The binder covered a patch on a bacterial esterase where a short helix near the N-terminus met a second helix, flanked by loops and strand edges. The patch mixed nonpolar side chains with charged ones, and the minibinder lay across it mainly by the first of its three helices. All structures and binding effects described here were computed, not measured.

Target sequence: MPKDMNNPVDHINTSQADSLPGVLEFRWTEAGKGLVRGGFEVAPKHFSPHGLLHGAAIVALADSACGFGCLASLPEGARGFATSELKTNFIGTARDGRVSCEARLVHAGRTTQVWDAEIRSEASGRTIALFRCTQMLLYPAASTGGRQTSTEQS

Starting binder: SETEKKEYDDYYLWQFLADMAKNAEEAKKLLKAVKAELEKLRAEPNPNPELIKKTENLIKFLKEKLEELEEEEAQQ

Predicted starting complex, target first:
């Protein structure tokens, strides 16, 4: 029964339960044009076997944030995206407490978006990772009769 | 305005959720939520006709998707 589920961010938090962000217990607090915020509480599932926060958990958080942001920030006609490149600089860690992510749109072109994300440990107040990705925007085919079939066109 | 900006941001997130719905149960929940959003938009002191139309179209999309999903699940 829906009660106060008219907020799409709350729906994202509920509907992701069986996908990677849900399995990793990410929760989103803001998602809109040019900005996404979210995070997770550090738990044993986020650790590497050596007892350090797994870099892949940080990448998953940042990539998910930028993906939601991209979808909320699509220019007219675009219907999705594919991430073509991402990079993370790991400059700190967290052993407990909340890890937060703030993702911001840096470049909004017709065919590409570039997003930055900063990942912080709330317990220490320190930035623990810097992330950037590029998304290629996907547009539906304009033709209904095969008029535009060239693959050498970019 | 900030209210109108948030309403547009929310619309695009609802559209994303509708596109990603995997089964009839999810589509039903989303349909109820988007119908509630439409009623809120209509009740605004200064309703936005463009956003109302987009939301009506999203509801139509969800109804069609729900029918398709229900047919698939009934044949499983």
């Amino acid at each position: 029964m829906p009660k106060d589920m008219n907020n799409p961010v709350d729906h994202i938090n509920t509907s992701q339960a069986d996908s990677l962000p849900g399995v990793l217990e990410f929760r989103w607090t803001e998602a809109g044009k040019g900005l996404v915020r979210g995070g997770f509480e550090v738990a044993p599932k986020h650790f590497s076997p050596h007892g350090l926060l797994h870099g892949a958990a940080i990448v998953a958080l940042a990539d998910s944030a930028c993906g939601f942001g991209c979808l909320a920030s699509l220019p007219e006609g675009a219907r999705g995206f594919a991430t073509s490149e991402l990079k993370t600089n790991f400059i700190g860690t967290a052993r407990d407490g909340r890890v937060s992510c703030e993702a911001r749109l840096v470049h909004a072109g017709r065919t590409t978006q570039v997003w930055d994300a900063e990942i912080r440990s709330e317990a220490s107040g320190r930035t623990i990772a810097l992330f950037r990705c590029t998304q290629m925007l996907l547009y539906p085919a304009a033709s209904t009769g095969g008029r535009q079939t060239s693959t050498e066109q970019s | 305005s900030e209210t109108e900006k948030k309403e547009y941001d929310d619309y695009y997130l609802w559209q994303f959720l509708a596109d990603m719905a995997k089964n009839a149960e999810e589509a039903k929940k989303l349909l109820k939520a988007v119908k509630a959003e439409l009623e809120k938009l209509r009740a605004e002191p200064n309703p936005n006709p463009e956003l109302i139309k987009k939301t009506e179209n999203l509801i139509k999309f969800l109804k069609e998707k729900l029918e398709e999903l229900e047919e698939e699940e009934a044949q499983q």

The first mutant combined D9L and W14M, and its predicted interaction was far weaker than that of the starting design. Both sites were in helix 1, where D9 had rested against target G32, and W14 against target N6, N7, P8 and H11. The mutant could not be placed reliably, and neither swap could be blamed alone.

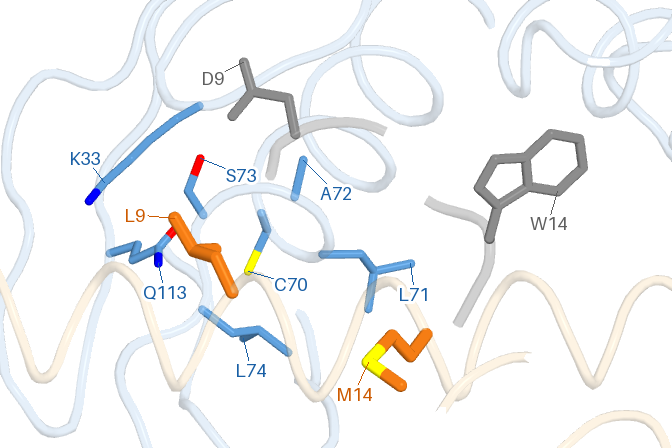
D9L and W14M are overlaid on the earlier pose near target L71, A72 and S73, with old side chains gray, new ones orange and target residues blue. Only one of the repeated predictions is pictured each time, with dashes for its possible hydrogen bonds; the text goes by what most predictions agree on, which may be fewer bonds.

The sequence containing W14T was predicted to bind far more loosely. Its position on the target was uncertain, but this swap stood alone. A small polar threonine probably could not replace the broad ring that had covered target P8 and its neighbors.

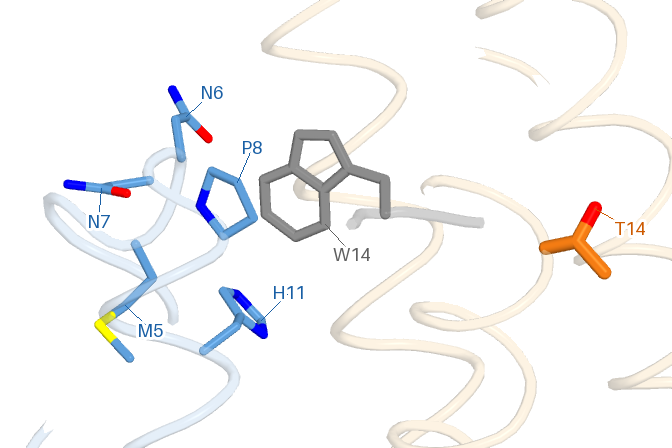
W14T is overlaid on the earlier pose beside target N6, N7, P8 and H11.

When K5R, L13R and L17Y were introduced together, modeled binding was greatly weakened. K5 had only grazed target K33, whereas L13 had contacted target P8, A31 and A72, and L17 target P8, H11 and I12. No dependable placement emerged. Charge or bulk at the two leucine sites may have disrupted a largely nonpolar fit.

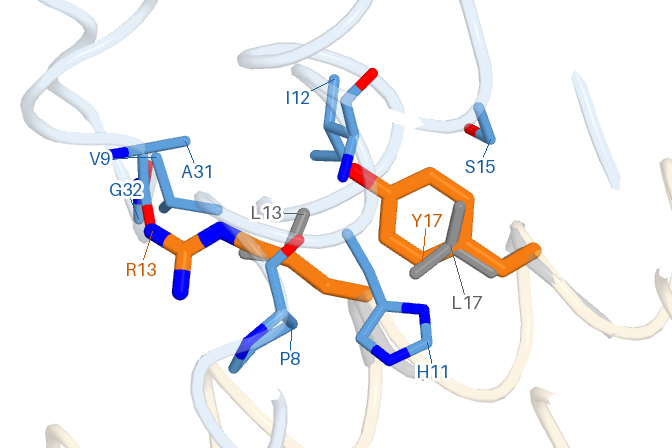
L13R and L17Y are overlaid on the earlier pose near target P8, H11, I12 and A31.

Modeling D9A, D10N and N57D together appeared to enhance binding, and this mutant became the working design. A9 lightly touched target G32, K33 and A72, N10 kept the contact with target P8, and position 57 in helix 3 remained without a steady partner. Binder K40 gained a salt bridge to target D4, and binder F61 met target R147. Removing acidic groups from the contact face may have eased its burial, though no swap was isolated.

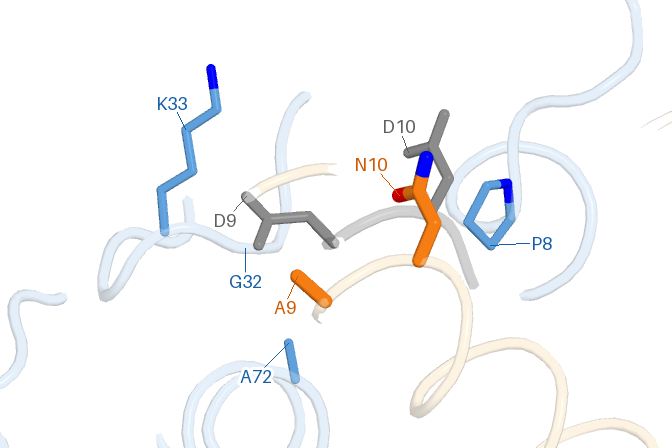
D9A and D10N are shown with target P8, G32, K33 and A72.

Within the binder, L17I and A33M decreased predicted affinity. I17 touched the same target residues as the leucine had. In helix 2, M33 lay against target H11, but the hydrogen bond from A33 to target N6, made through backbone, was gone. That loss or the altered branching at position 17 could have been responsible.

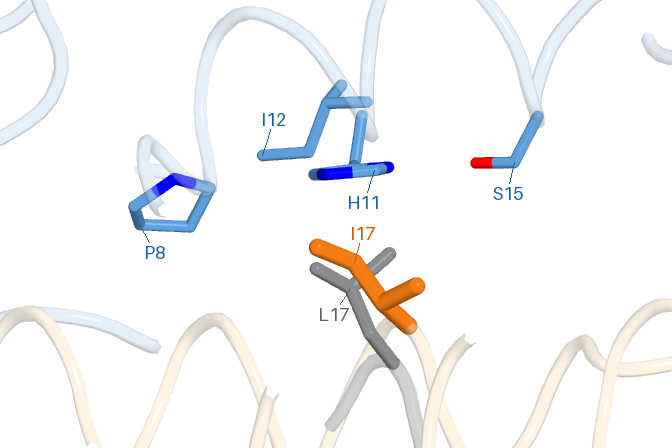
L17I is shown with target P8, H11, I12 and S15.

With A9L and E37W, the binder appeared in the model to bind far less tightly. A9 had sat beside target G32, K33 and A72, and E37 in helix 2 had hydrogen-bonded to target N6. The new complex was poorly defined. Leucine at position 9 had now featured in two large losses, hinting at limited room, although it was never tested alone.

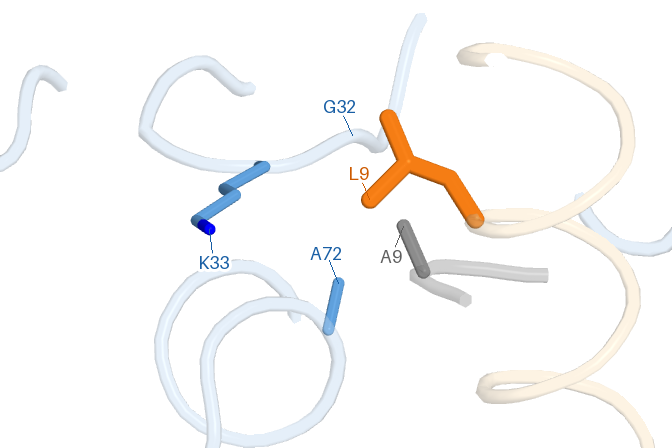
A9L is shown with target G32, K33 and A72.

The computed interaction of the L13E mutant lost much of the working design's strength, and no convincing arrangement was found. Target P8, A31 and A72 had given L13 nonpolar surroundings with little to compensate a buried charge. That would account for both glutamate here and arginine earlier.

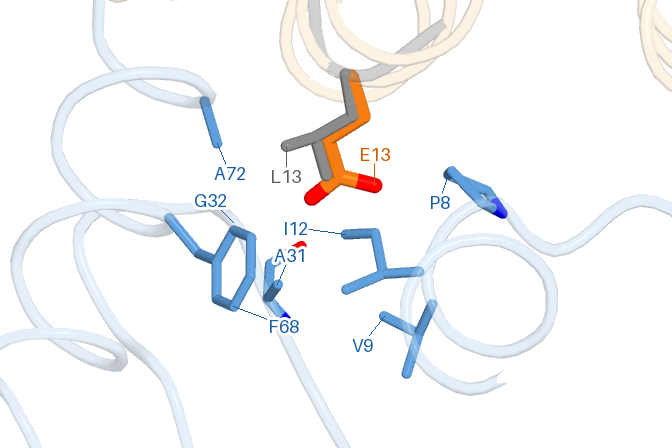
L13E is overlaid on the earlier pose among target P8, A31, F68 and A72.

The sequence containing A36T was predicted to bind about as tightly as before and was not kept. In helix 2, threonine made fuller contact with target N6 than alanine had, but the binder's K40 bridge and F61 contact disappeared. The gain and losses may have offset each other.

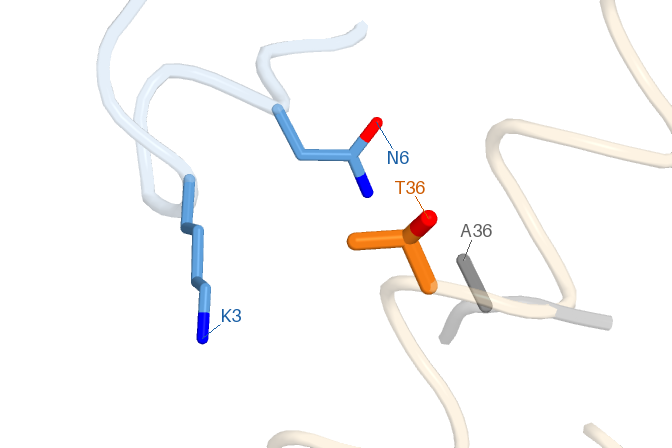
A36T is shown with target K3 and N6.

When D19A was introduced, predicted binding weakened. This helix 1 aspartate had only brushed target T149 and S150, and alanine had no steady partner. Such faint contacts did not readily explain the loss.

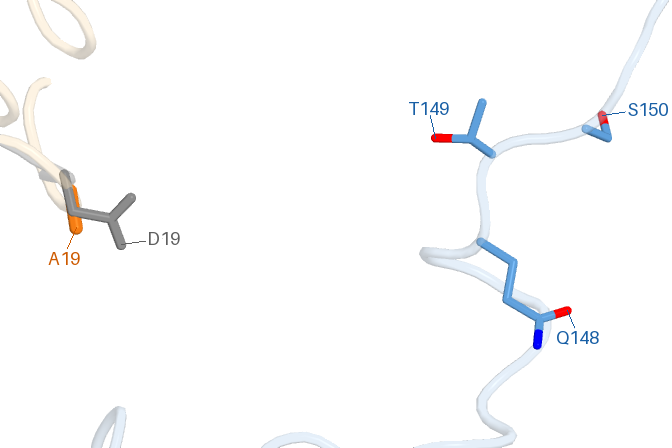
D19A is shown with target Q148, T149 and S150.

The pair E2A and E37R appeared to impair modeled binding severely, leaving the binder's placement unresolved. E2 had been marginally in contact with target K33, while E37 had supplied the hydrogen bond to target N6. Both replacements of E37 had accompanied large losses, suggesting that it mattered, but each came with another swap.

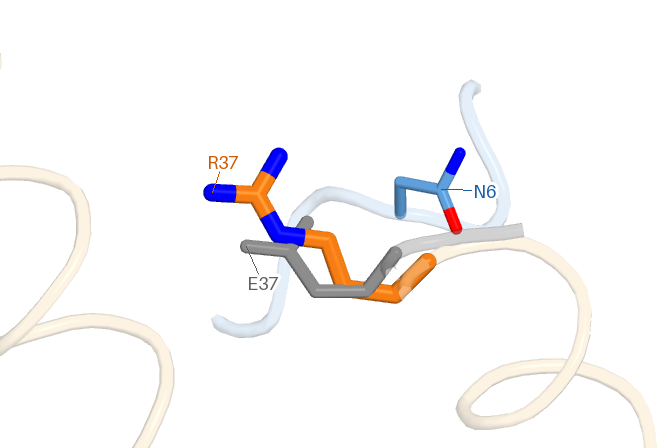
E37R is shown with target N6.

Together, Y12L and A33G greatly increased predicted affinity and were carried forward. In helix 1, Y12 had hydrogen-bonded to target E76, whereas L12 settled against target A72 and L74. G33 only skimmed target M5 and N6, without the earlier hydrogen bond, and the K40 bridge was also lost. A better nonpolar fit at position 12, or extra room left by glycine, may have outweighed these polar contacts.

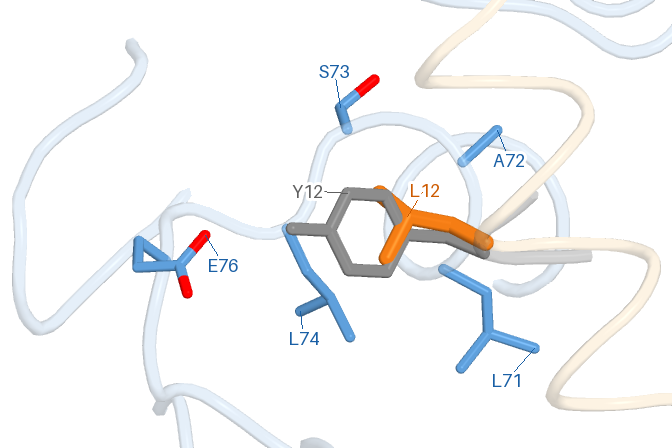
Y12L is shown with target A72, L74 and E76.

With Q15R, the binder was predicted to bind more tightly, and the swap joined the working design. The glutamine in helix 1 had scarcely reached target R79. The longer arginine lay along that side chain and hydrogen-bonded to the backbone of target A78. These contacts evidently outweighed any repulsion between the neighboring positive charges.

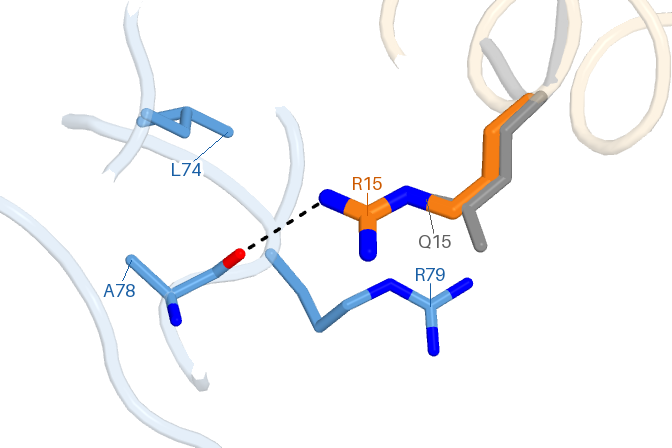
Q15R is shown with target L74, A78 and R79.

The P49Q mutant roughly kept the predicted strength of the working design and was set aside. Neither residue at this helix 3 position made steady contact with the target, consistent with the lack of effect.

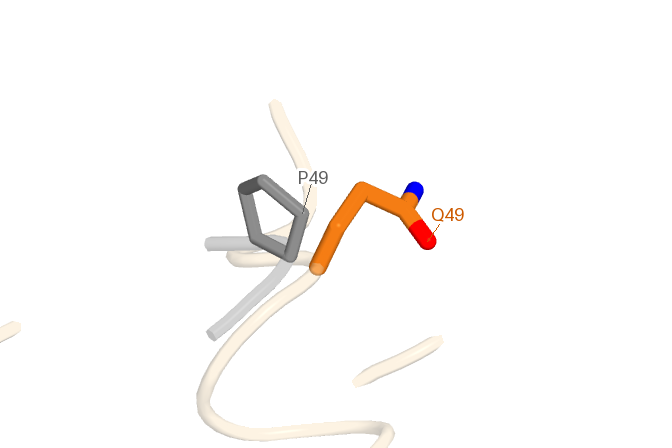
P49Q is shown with no target residue close enough to be drawn.

The sequence containing D19E bound with about the same computed tightness and was not adopted. By this stage D19 formed a salt bridge with target R79, and glutamate preserved it. Given the earlier loss with alanine, negative charge seemed to matter more here than length.

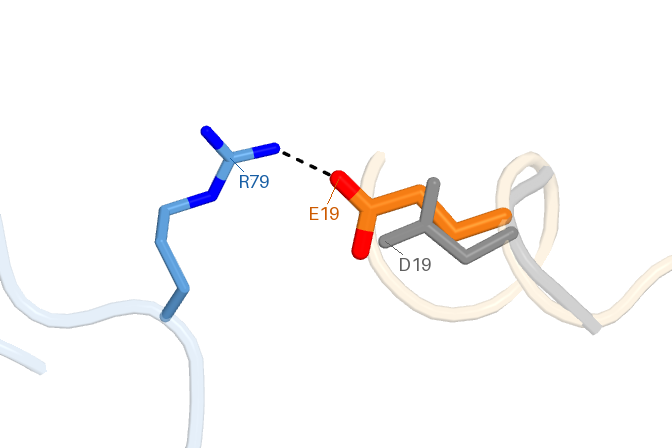
D19E is shown with target R79.

When N10D and M20H were introduced into helix 1, predicted binding was essentially unchanged, so the working design stood. D10 touched target P8 as asparagine had. H20 reached target T151, where methionine had lacked a steady partner, and binder K22 gained a hydrogen bond to the backbone of target S15. Either these additions were worth little, or they masked a cost of restoring aspartate.

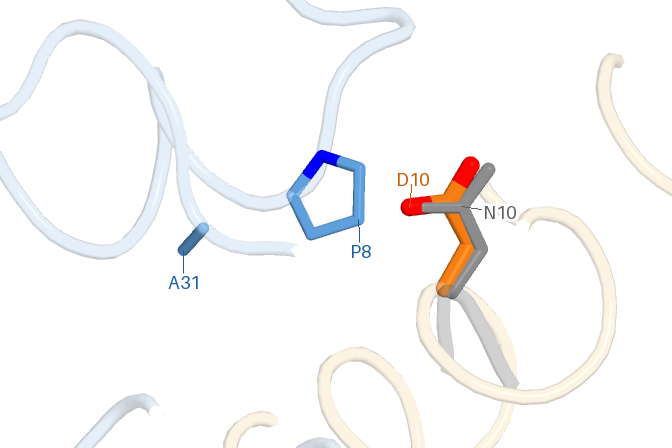
N10D is shown with target P8 and A31.

Modeled together, Y8E and L12Q appeared to impair binding. Y8 in helix 1 had been hydrogen-bonded to target E76, while E8 found no lasting partner and shared that residue's charge. L12 had covered target A72, S73 and L74, but Q12 retained only A72. Either loss could explain the result.

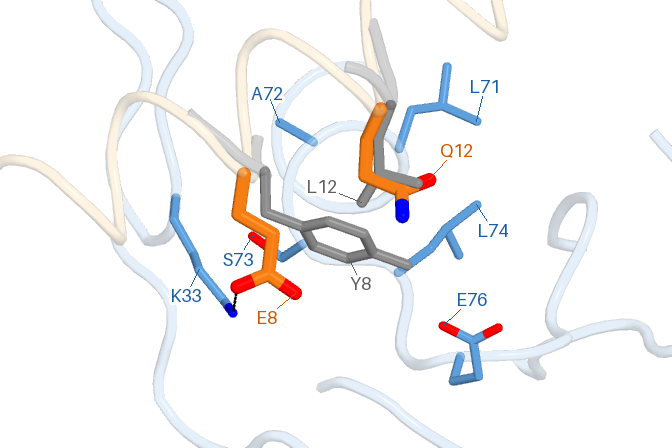
Y8E and L12Q are shown with target A72, S73, L74 and E76.

The K5E and W14F swaps increased predicted affinity and were kept. K5 had grazed the like-charged target K33, whereas E5 lay against it and formed a salt bridge. F14 retained target P8 but gave up tryptophan's contacts with N6, N7 and H11. Elsewhere, binder K32 gained a salt bridge to target D4, and L12 lost touch with target S73. The charge reversal was a plausible contributor, though not isolated, and phenylalanine may have preserved the aromatic contact that threonine and methionine could not offer.

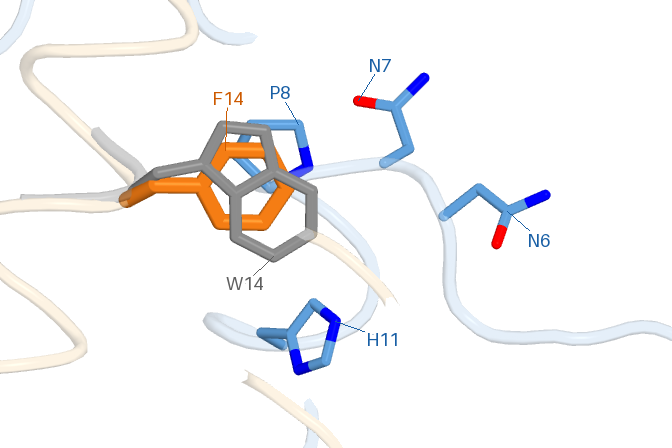
W14F is shown with target N6, N7, P8 and H11.

This last mutant was the best overall, with a confidently modeled interface and far stronger predicted binding than the start. It carried K5E, D9A, D10N, Y12L, W14F, Q15R, A33G and N57D.

Final binder: SETEEKEYANYLLFRFLADMAKNAEEAKKLLKGVKAELEKLRAEPNPNPELIKKTEDLIKFLKEKLEELEEEEAQQ

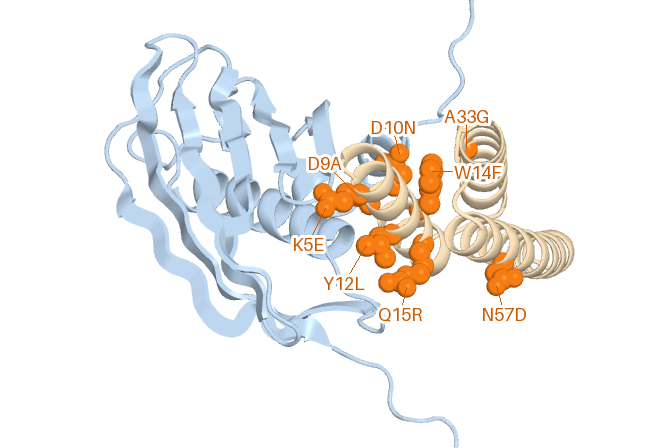
The final complex is shown with the target pale blue, the binder pale orange and side chains that differ from the start as orange spheres.

For this target, the predictions favored a nonpolar face on helix 1: leucines at 13 and 17 around target P8, an aromatic ring at 14, leucine at 12 against target A72 and L74, and a small alanine at 9. Binder F16 and L30 extended that face to target L71 and H11, though neither was varied. Around it, the favored design placed acids at 5 and 19 opposite target K33 and R79, arginine at 15 reaching the target A78 backbone, and tyrosine at 8 bonded to target E76. Its lysines at 32 and 54 paired with target D4 and E76.

The predictions argued most directly against charge at 13, a small polar residue at 14 and alanine at 19. With less certainty, because the swaps came in groups, they also disfavored bulk at 9 or 33, glutamine at 12, and replacement of Y8, L17 or E37.